# Substitutions in an antibody Fv against an excisionase-like protein

The target is an excisionase-like domain-containing protein from Burkholderiaceae.

Target sequence: MKIKLGDWLAREFQPPPAIRTARRWIKAGKIYPPAVKIGISYYVEEGAIFQGAIARPRLAERIPK

Starting Fv, numbered sequentially along each chain: VH: QVQLVQSGAEVKKPGSSVKVSCKASGGTFSNSGISWVRQAPGQGLEWMGWIFPYNGNTNYAQKFQGRVIITADESSNTAYMELNSLKSEDTAVYYCAKNNGASDPEVNVYMRRPLEIWGQGTMVTVSS VL: DIVLTQTPLSLPVSLGDQASISCRSSQSVETSNGINFLHWYLQKPGQSPKLLIYKVSFRASGVPDRFSGSGSGTDFTLKISRVEAEDLGVYFCSQNLDIPRVTFGAGTKLELK

Here is the predicted structure of the unmutated complex.
Amino acid sequence: MKIKLGDWLAREFQPPPAIRTARRWIKAGKIYPPAVKIGISYYVEEGAIFQGAIARPRLAERIPK
Amino acid sequence: QVQLVQSGAEVKKPGSSVKVSCKASGGTFSNSGISWVRQAPGQGLEWMGWIFPYNGNTNYAQKFQGRVIITADESSNTAYMELNSLKSEDTAVYYCAKNNGASDPEVNVYMRRPLEIWGQGTMVTVSS
Amino acid sequence: DIVLTQTPLSLPVSLGDQASISCRSSQSVETSNGINFLHWYLQKPGQSPKLLIYKVSFRASGVPDRFSGSGSGTDFTLKISRVEAEDLGVYFCSQNLDIPRVTFGAGTKLELK
Repeated sequence: MKIKLGDWLAREFQPPPAIRTARRWIKAGKIYPPAVKIGISYYVEEGAIFQGAIARPRLAERIPK
Repeated sequence: QVQLVQSGAEVKKPGSSVKVSCKASGGTFSNSGISWVRQAPGQGLEWMGWIFPYNGNTNYAQKFQGRVIITADESSNTAYMELNSLKSEDTAVYYCAKNNGASDPEVNVYMRRPLEIWGQGTMVTVSS
Repeated sequence: DIVLTQTPLSLPVSLGDQASISCRSSQSVETSNGINFLHWYLQKPGQSPKLLIYKVSFRASGVPDRFSGSGSGTDFTLKISRVEAEDLGVYFCSQNLDIPRVTFGAGTKLELK
């Protein structure tokens, strides 16, 4: 069963991310099964997961600012 | 499919410490949290604490605060739970467990999922 | 901490019976958007716990449809429509409303009469 992206985000995350963050995840292929776009809205399977690899910052980026 | 494999059984004396390892295979666990849960013989399950290996953040149950140290080594895909000042009441099977989703710490967002993948358990016996 | 109280603690059954297990929480496990973070596990003898039901009513992968969950707020139920031998063991409810913290009920042992 597919639900709107915004509803899925509110259900599955603490805190819910901004819609544009989730759209970046979709574009990067980090949601499985993949979201579908119907009209102007994205829909995801109710049981979808965020499974994108989180890149470890490169050594230079891990040095304190 | 990720599997969690734990170190072998241990027998300890009161007042000593134990360090149990939990290695992920078939994937990485750095993008989701690892919890430690124990079960005394004939008893229920008790959550001890958690680590998010990506950034090393920990959260401990109040009962274990000050006695438990949970760490992770991303390079070896291994989490560790160290329990200090052991008492006979600490005799239990110790499990590591994780969810099946990921989180995005760069935007401080964590996916809410139950503990879905469990290690085989490590028996720790504390006896004089 | 949110305390989960399971009843009964022991549930003797015959194979083919319907079984029902209650879990009551000391506080609501419901978010402001109506989602209840209440889950059920089965632990068979000598095994690690295995997830059966998450968020009240969603069956985990491979869990037969004879398992069903219901409830909201503080009062939750797991039902098994026809108990099979492979269903015997200890059932735990669990909550993780305030991640990463987790609490468990004391367990219900489903055993043959």

Nothing here was measured at the bench: all structures and effects on binding are a model's predictions.

## Round 1: VH R112N

What happens when VH Arg112, in CDR-H3, becomes asparagine? The parent, meaning the best design so far, is the starting Fv. The model cannot place it reliably on the target, so the arginine has no known partners.

The variant ranks about level with the parent and is not kept. Its placement is equally uncertain, which leaves no contacts from which to judge this swap of a long, charged side chain for a short, neutral one.

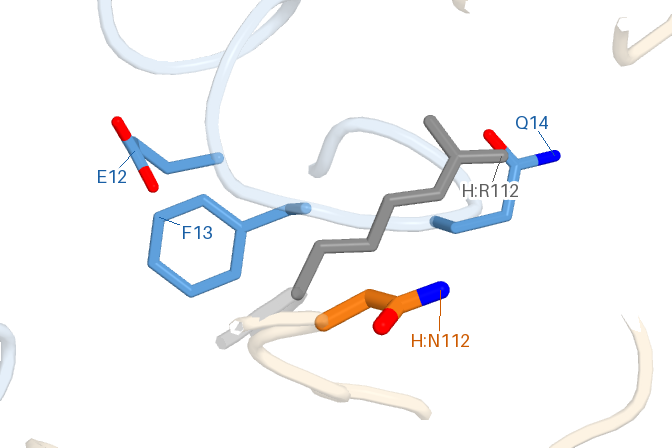
VH R112N beside target Glu12, Phe13 and Gln14, with the old side chain in gray, the new one in orange and target residues in blue. Dashes in these pictures mark polar contacts in a single prediction; the text counts only contacts that most of the models share.

## Round 2: VH A102I/D104W

How does CDR-H3 respond to isoleucine in place of VH Ala102 and tryptophan in place of VH Asp104? Neither old residue has contacts that can be trusted in this parent.

The predicted effect is negative, and the parent stays. The variant also lacks a dependable binding mode. Both substitutions add hydrophobic bulk that the loop may have no room for, but their effects cannot be separated.

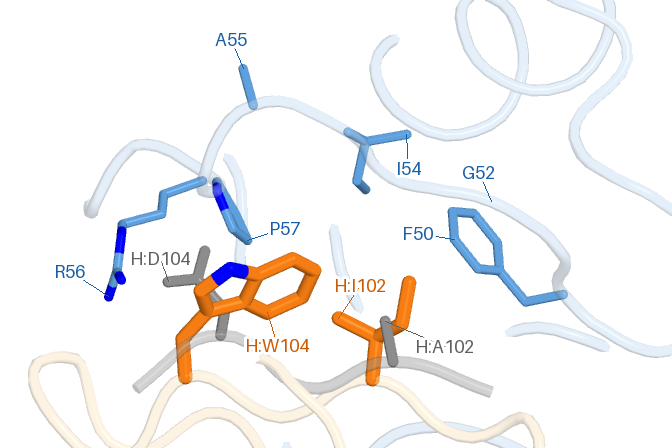
VH A102I/D104W with target Phe50, Gly52 and Ile54 through Pro57, the old binder overlaid on the new pose.

## Round 3: VH Y110F/VL F58D

What comes of removing the hydroxyl from VH Tyr110 in CDR-H3 while turning VL Phe58 in CDR-L2 into aspartate? The partners of both aromatic residues are unknown, since the parent's position remains unsettled.

The ranking is essentially unchanged, and neither substitution is carried forward. The model does place this variant: VH Phe110 forms a backbone-to-backbone hydrogen bond with target Gln14, and VL Asp58 grazes target Arg11. That hydrogen bond needs no particular side chain, and the aspartate forms no salt bridge, so the new chemistry may contribute little.

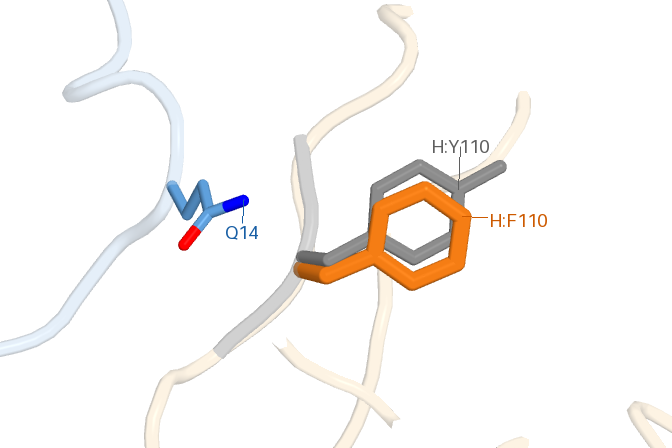
VH Y110F shown with target Gln14.

## Round 4: VH S103A/V107I

What if CDR-H3 becomes a little more hydrophobic, with VH Ser103 changed to alanine and VH Val107 to isoleucine? Again, the parent offers no reliable contacts for either residue.

This design ranks higher and becomes the parent, now with a well-defined pose. VH Ala103 lightly contacts Phe50, Gly52 and Ala53 in a target loop, while VH Ile107 brushes Thr21 and Trp25 on a target helix. Such faint contacts hardly account for the gain. The pair may help shape CDR-H3, though neither substitution can take the credit alone.

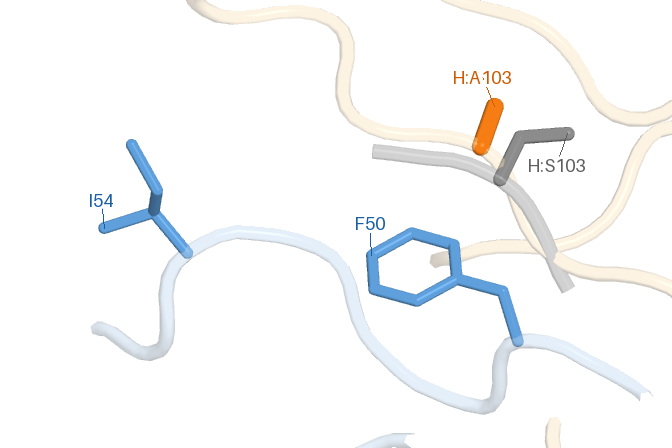
VH S103A shown with target Phe50 and Ile54.

## Round 5: VH R113Y/VL I99M

How does the design fare with tyrosine at VH 113 in CDR-H3 and methionine at VL 99 in CDR-L3? In the parent, VH Arg113 just reaches target Ile49, and VL Ile99 rests against target Gln14.

It ranks lower, so both substitutions are dropped. The model no longer settles on a pose. Losing the arginine's charge could be responsible, as could replacing a branched side chain with a more flexible one against target Gln14.

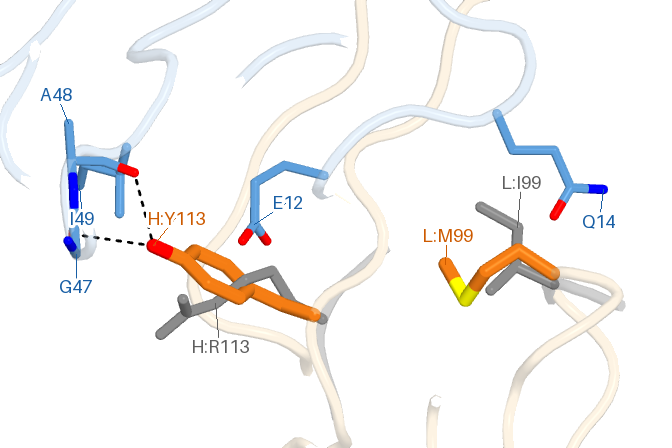
VH R113Y and VL I99M with target Glu12, Gln14, Gly47, Ala48 and Ile49.

## Round 6: VH Y54F/D104S

What follows when VH Tyr54 in CDR-H2 becomes phenylalanine and VH Asp104 in CDR-H3 becomes serine? The tyrosine lies against target Arg56. The aspartate hydrogen-bonds to target Trp25 and sits against target Phe50.

The pair has a negative predicted effect and is discarded. The variant's placement is uncertain. Serine is shorter and uncharged, so it may fail to reproduce the aspartate's contacts, but the missing tyrosine hydroxyl could also matter.

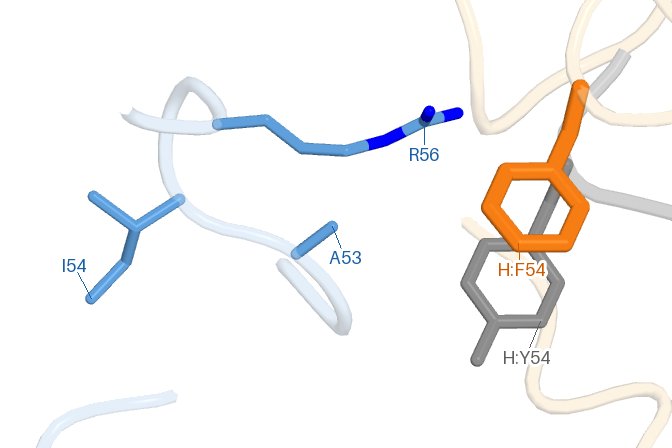
VH Y54F shown with target Ala53, Ile54 and Arg56.

## Round 7: VH M111S

What does a small, polar serine do in place of VH Met111? This CDR-H3 methionine nestles among target Trp8, Glu12, Phe13, Ile49 and Phe50, a largely hydrophobic patch.

The predicted effect is positive, and M111S joins the parent. Serine only skims target Glu12 and Phe13, but its neighbours engage. VH Arg112 now leans on target Phe13, while VH Arg113 gains a salt bridge to target Glu12 and a hydrogen bond to the backbone of target Ala48.

Other contacts disappear: VH Tyr54 with target Arg56, VH Val109 with target Pro15, and the hydrogen bond from VH Asp104 to target Trp25. Removing the methionine's bulk probably lets the loop settle where its arginines can work. A residue with many contacts can still be worth replacing.

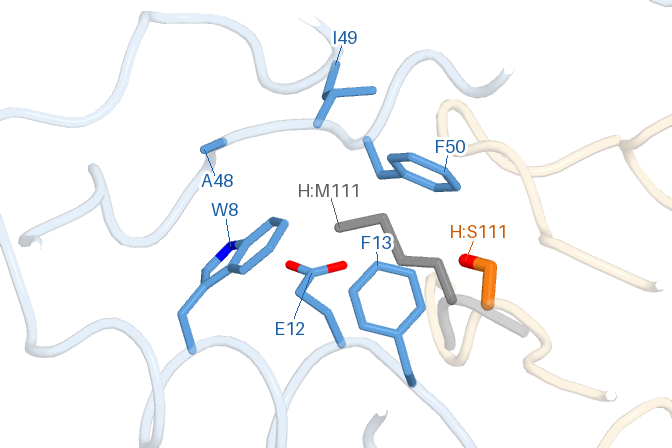
VH M111S with target Trp8, Glu12, Phe13, Ala48, Ile49 and Phe50.

## Round 8: VH G101P/VL I35L

What is the result of proline at VH 101 in CDR-H3, together with leucine at VL 35 in CDR-L1? VH Gly101 makes glancing contact with target Ile49 and Phe50, and VL Ile35 sits against Ala10 and Arg11 on a target helix.

The variant ranks far lower, and the parent is retained. No trustworthy pose remains. Proline restricts the backbone and removes its amide hydrogen, so it may distort CDR-H3 beside the target loop. The leucine's different branching cannot be ruled out as a cause.

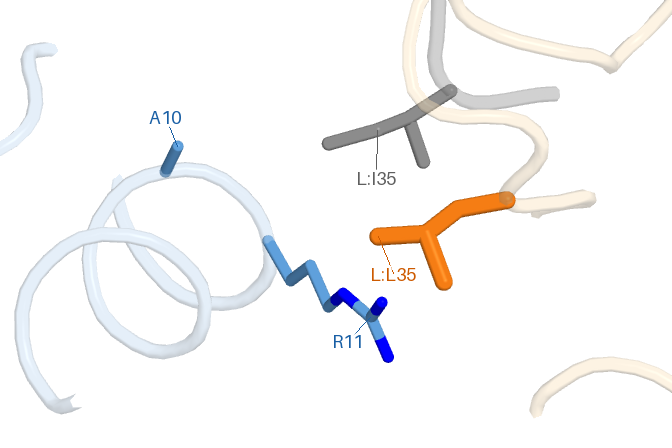
VL I35L shown with target Ala10 and Arg11.

## Round 9: VL F37W

What changes when VL Phe37 in CDR-L1 grows into tryptophan? The phenylalanine has only marginal contact with target Arg11.

The predicted effect is strongly negative, so phenylalanine stays. Tryptophan touches target Arg11 just as lightly, while hydrogen bonds vanish elsewhere: VH Arg112 to target Gln14, VH Arg113 to the target Ala48 backbone, and VL Tyr54 to target Glu46. The larger ring probably shifts neighbouring parts of both chains out of position.

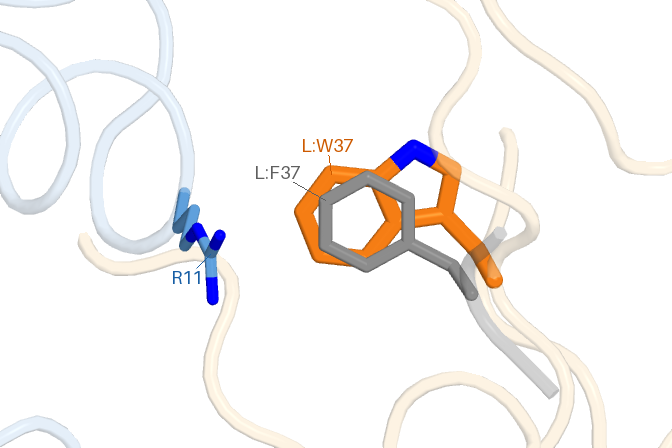
VL F37W shown with target Arg11.

## Round 10: VH A102V

How does valine compare with alanine at VH 102? This CDR-H3 residue makes a backbone-to-backbone hydrogen bond with target Phe50 and fits against both Phe50 and Gln51.

Valine ranks much lower and is not adopted. The model loses confidence in where the Fv sits. Backbone pairing requires a close approach, which a branched side chain likely obstructs. That reading also fits round 2, where isoleucine at this position was part of a lower-ranking pair.

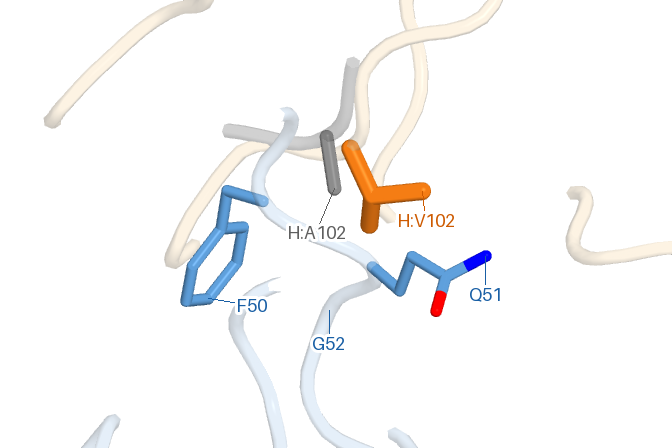
VH A102V with target Phe50, Gln51 and Gly52.

## Round 11: VH N31D

What does a negative charge do at VH 31 in CDR-H1? The parent's asparagine lightly touches target Gln51, Gly52 and Ala53.

The design ranks lower, leaving the parent in place. VH Asp31 now lies against target Ile54, a hydrophobic side chain with nothing to offer a carboxylate. VH Arg113 loses its hydrogen bond to the target Ala48 backbone, and VL Tyr54 loses both its hydrogen bond and its packing with target Glu46. In this parent, a change at the edge seems to disturb more central contacts.

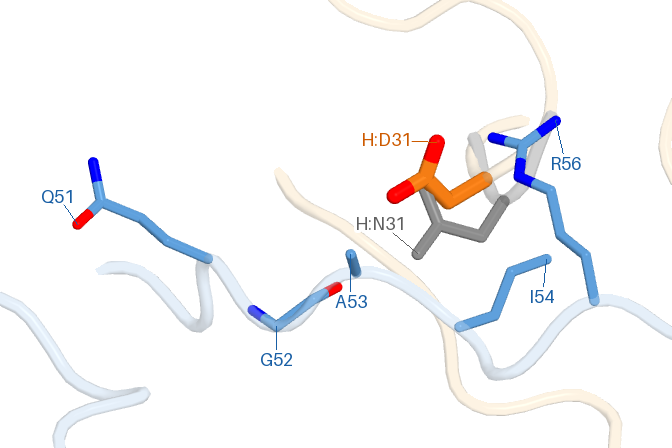
VH N31D with target Gln51, Gly52, Ala53, Ile54 and Arg56.

## Round 12: VH A103S

What happens if VH Ala103 in CDR-H3 returns to the serine of the starting Fv? The alanine makes only faint contact with target Phe50.

The predicted effect is large and positive, making this the new parent. Serine's contact with target Phe50 is just as faint, so the contacts do not explain the jump. Its hydroxyl may suit the loop's conformation or its exposure to water. The gain in round 4 may therefore have come from V107I, although the arrival of M111S could have changed what position 103 prefers.

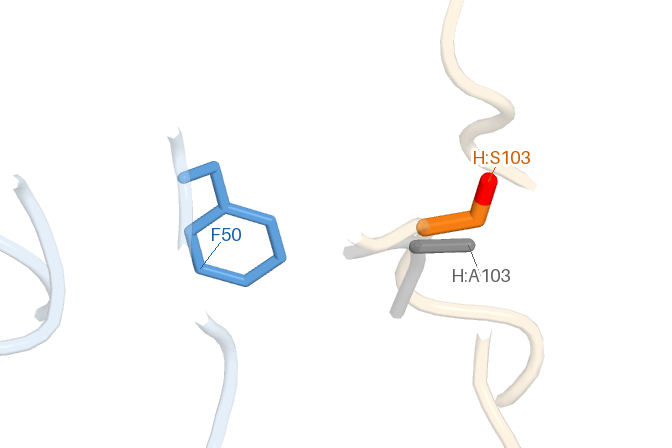
VH A103S shown with target Phe50.

## Round 13: VH N108G

What does removing the side chain of VH Asn108 do? This CDR-H3 residue grazes Gln14 and Pro15 in a target loop.

The predicted effect is neutral, and the parent keeps its asparagine. Glycine grazes the same residues, suggesting that the side-chain amide adds little here.

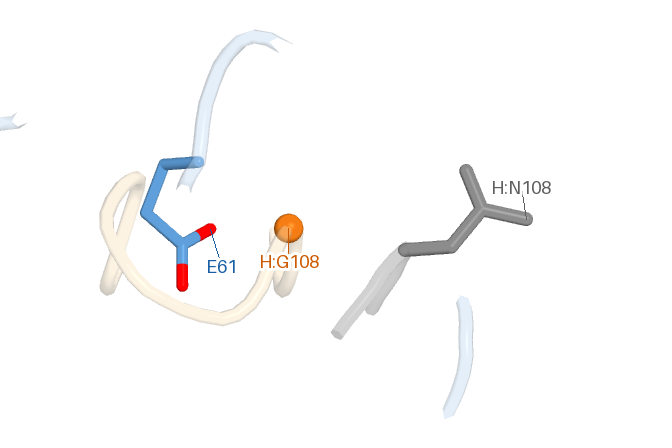
VH N108G shown with target Glu61.

## Round 14: VH N31D/N57K

How does aspartate at VH 31 fare in the current parent, paired with lysine at VH 57 in CDR-H2? VH Asn31 now only brushes target Ala53, and VH Asn57 has no consistent partner on the target.

The pair ranks about the same as the parent and is left behind. VH Asp31 skims target Gln51, Gly52 and Ala53, while VH Lys57 finds no lasting contact. VH Arg113 gains packing against target Glu12, and VH Asp104 loses its packing against target Phe50, changes that may offset each other. The penalty seen in round 11 is absent, but either the lysine or the restored VH Ser103 could be the reason.

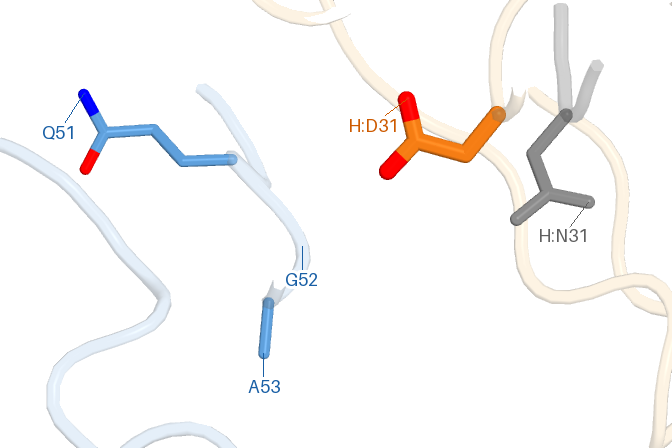
VH N31D with target Gln51, Gly52 and Ala53.

## Round 15: VL I35V

What comes of shortening VL Ile35 in CDR-L1 to valine? The isoleucine rests on target Ala10 and Arg11.

The ranking hardly moves, so isoleucine remains. Valine gives up target Ala10 but stays against Arg11, which suggests that the contact with Ala10 is dispensable.

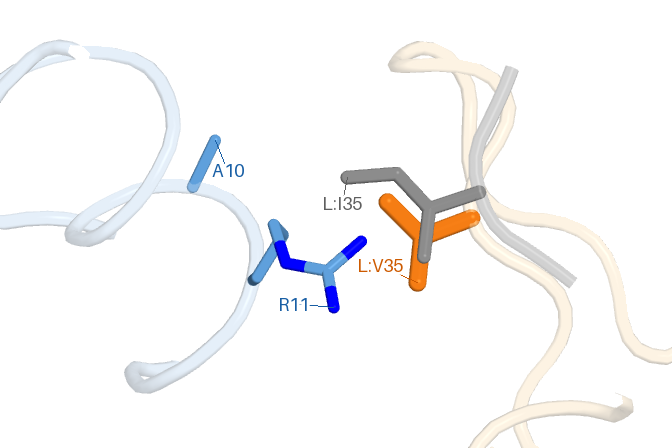
VL I35V shown with target Ala10 and Arg11.

## The resulting design

The best design is the one from round 12. It ranks far higher than the starting Fv and has a confidently modelled interface. Because position 103 returns to serine, it differs from the start only by VH V107I/M111S.

Final sequence: VH: QVQLVQSGAEVKKPGSSVKVSCKASGGTFSNSGISWVRQAPGQGLEWMGWIFPYNGNTNYAQKFQGRVIITADESSNTAYMELNSLKSEDTAVYYCAKNNGASDPEINVYSRRPLEIWGQGTMVTVSS VL: DIVLTQTPLSLPVSLGDQASISCRSSQSVETSNGINFLHWYLQKPGQSPKLLIYKVSFRASGVPDRFSGSGSGTDFTLKISRVEAEDLGVYFCSQNLDIPRVTFGAGTKLELK

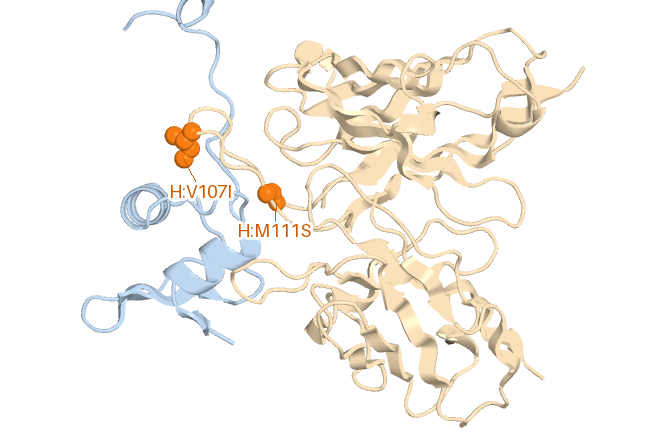
The whole final complex, with the target in pale blue, the binder in pale orange and side chains that differ from the start as orange spheres.

## What this target wants from a binder

The predictions favor a CDR-H3 that engages both target Glu12 to Pro17 and the target loop around Phe50. Backbone hydrogen bonds join VH Ala102 to target Phe50, VH Tyr110 to target Gln14, and VH Arg112 to target Glu12. VH Arg112 also lies along target Glu12 to Gln14, with a further hydrogen bond to Gln14. VH Val109 supplies a hydrophobic surface for target Phe13 and Pro17, and VH Asp104 sits against target Phe50.

Positive side chains suit target Glu12, which forms salt bridges with VH Arg113 and VL Lys55. VH Arg113 also bonds to the target Ala48 backbone. Aromatic residues cover target Glu46 and Arg11: VL framework Tyr54 hydrogen-bonds to the glutamate, and VL Phe58 lies against both. Branched hydrophobic side chains complete the interface, with isoleucine or valine at VL 35 against target Arg11 and VL Ile99 against target Gln14. Several of these residues were never changed alone, so their roles rest mainly on the modelled structure.

The clearest predicted preferences are for alanine over valine at VH 102, serine over methionine at VH 111, and serine over alanine at VH 103. Isoleucine at VH 107 is worth retaining, though it was never tested alone. The predictions argue against added bulk at VH 102 or VL 37 and, less certainly, against proline at VH 101 or aspartate at VH 31. Overall, they favor leaving CDR-H3 enough room to bring its backbone and arginines up to the target.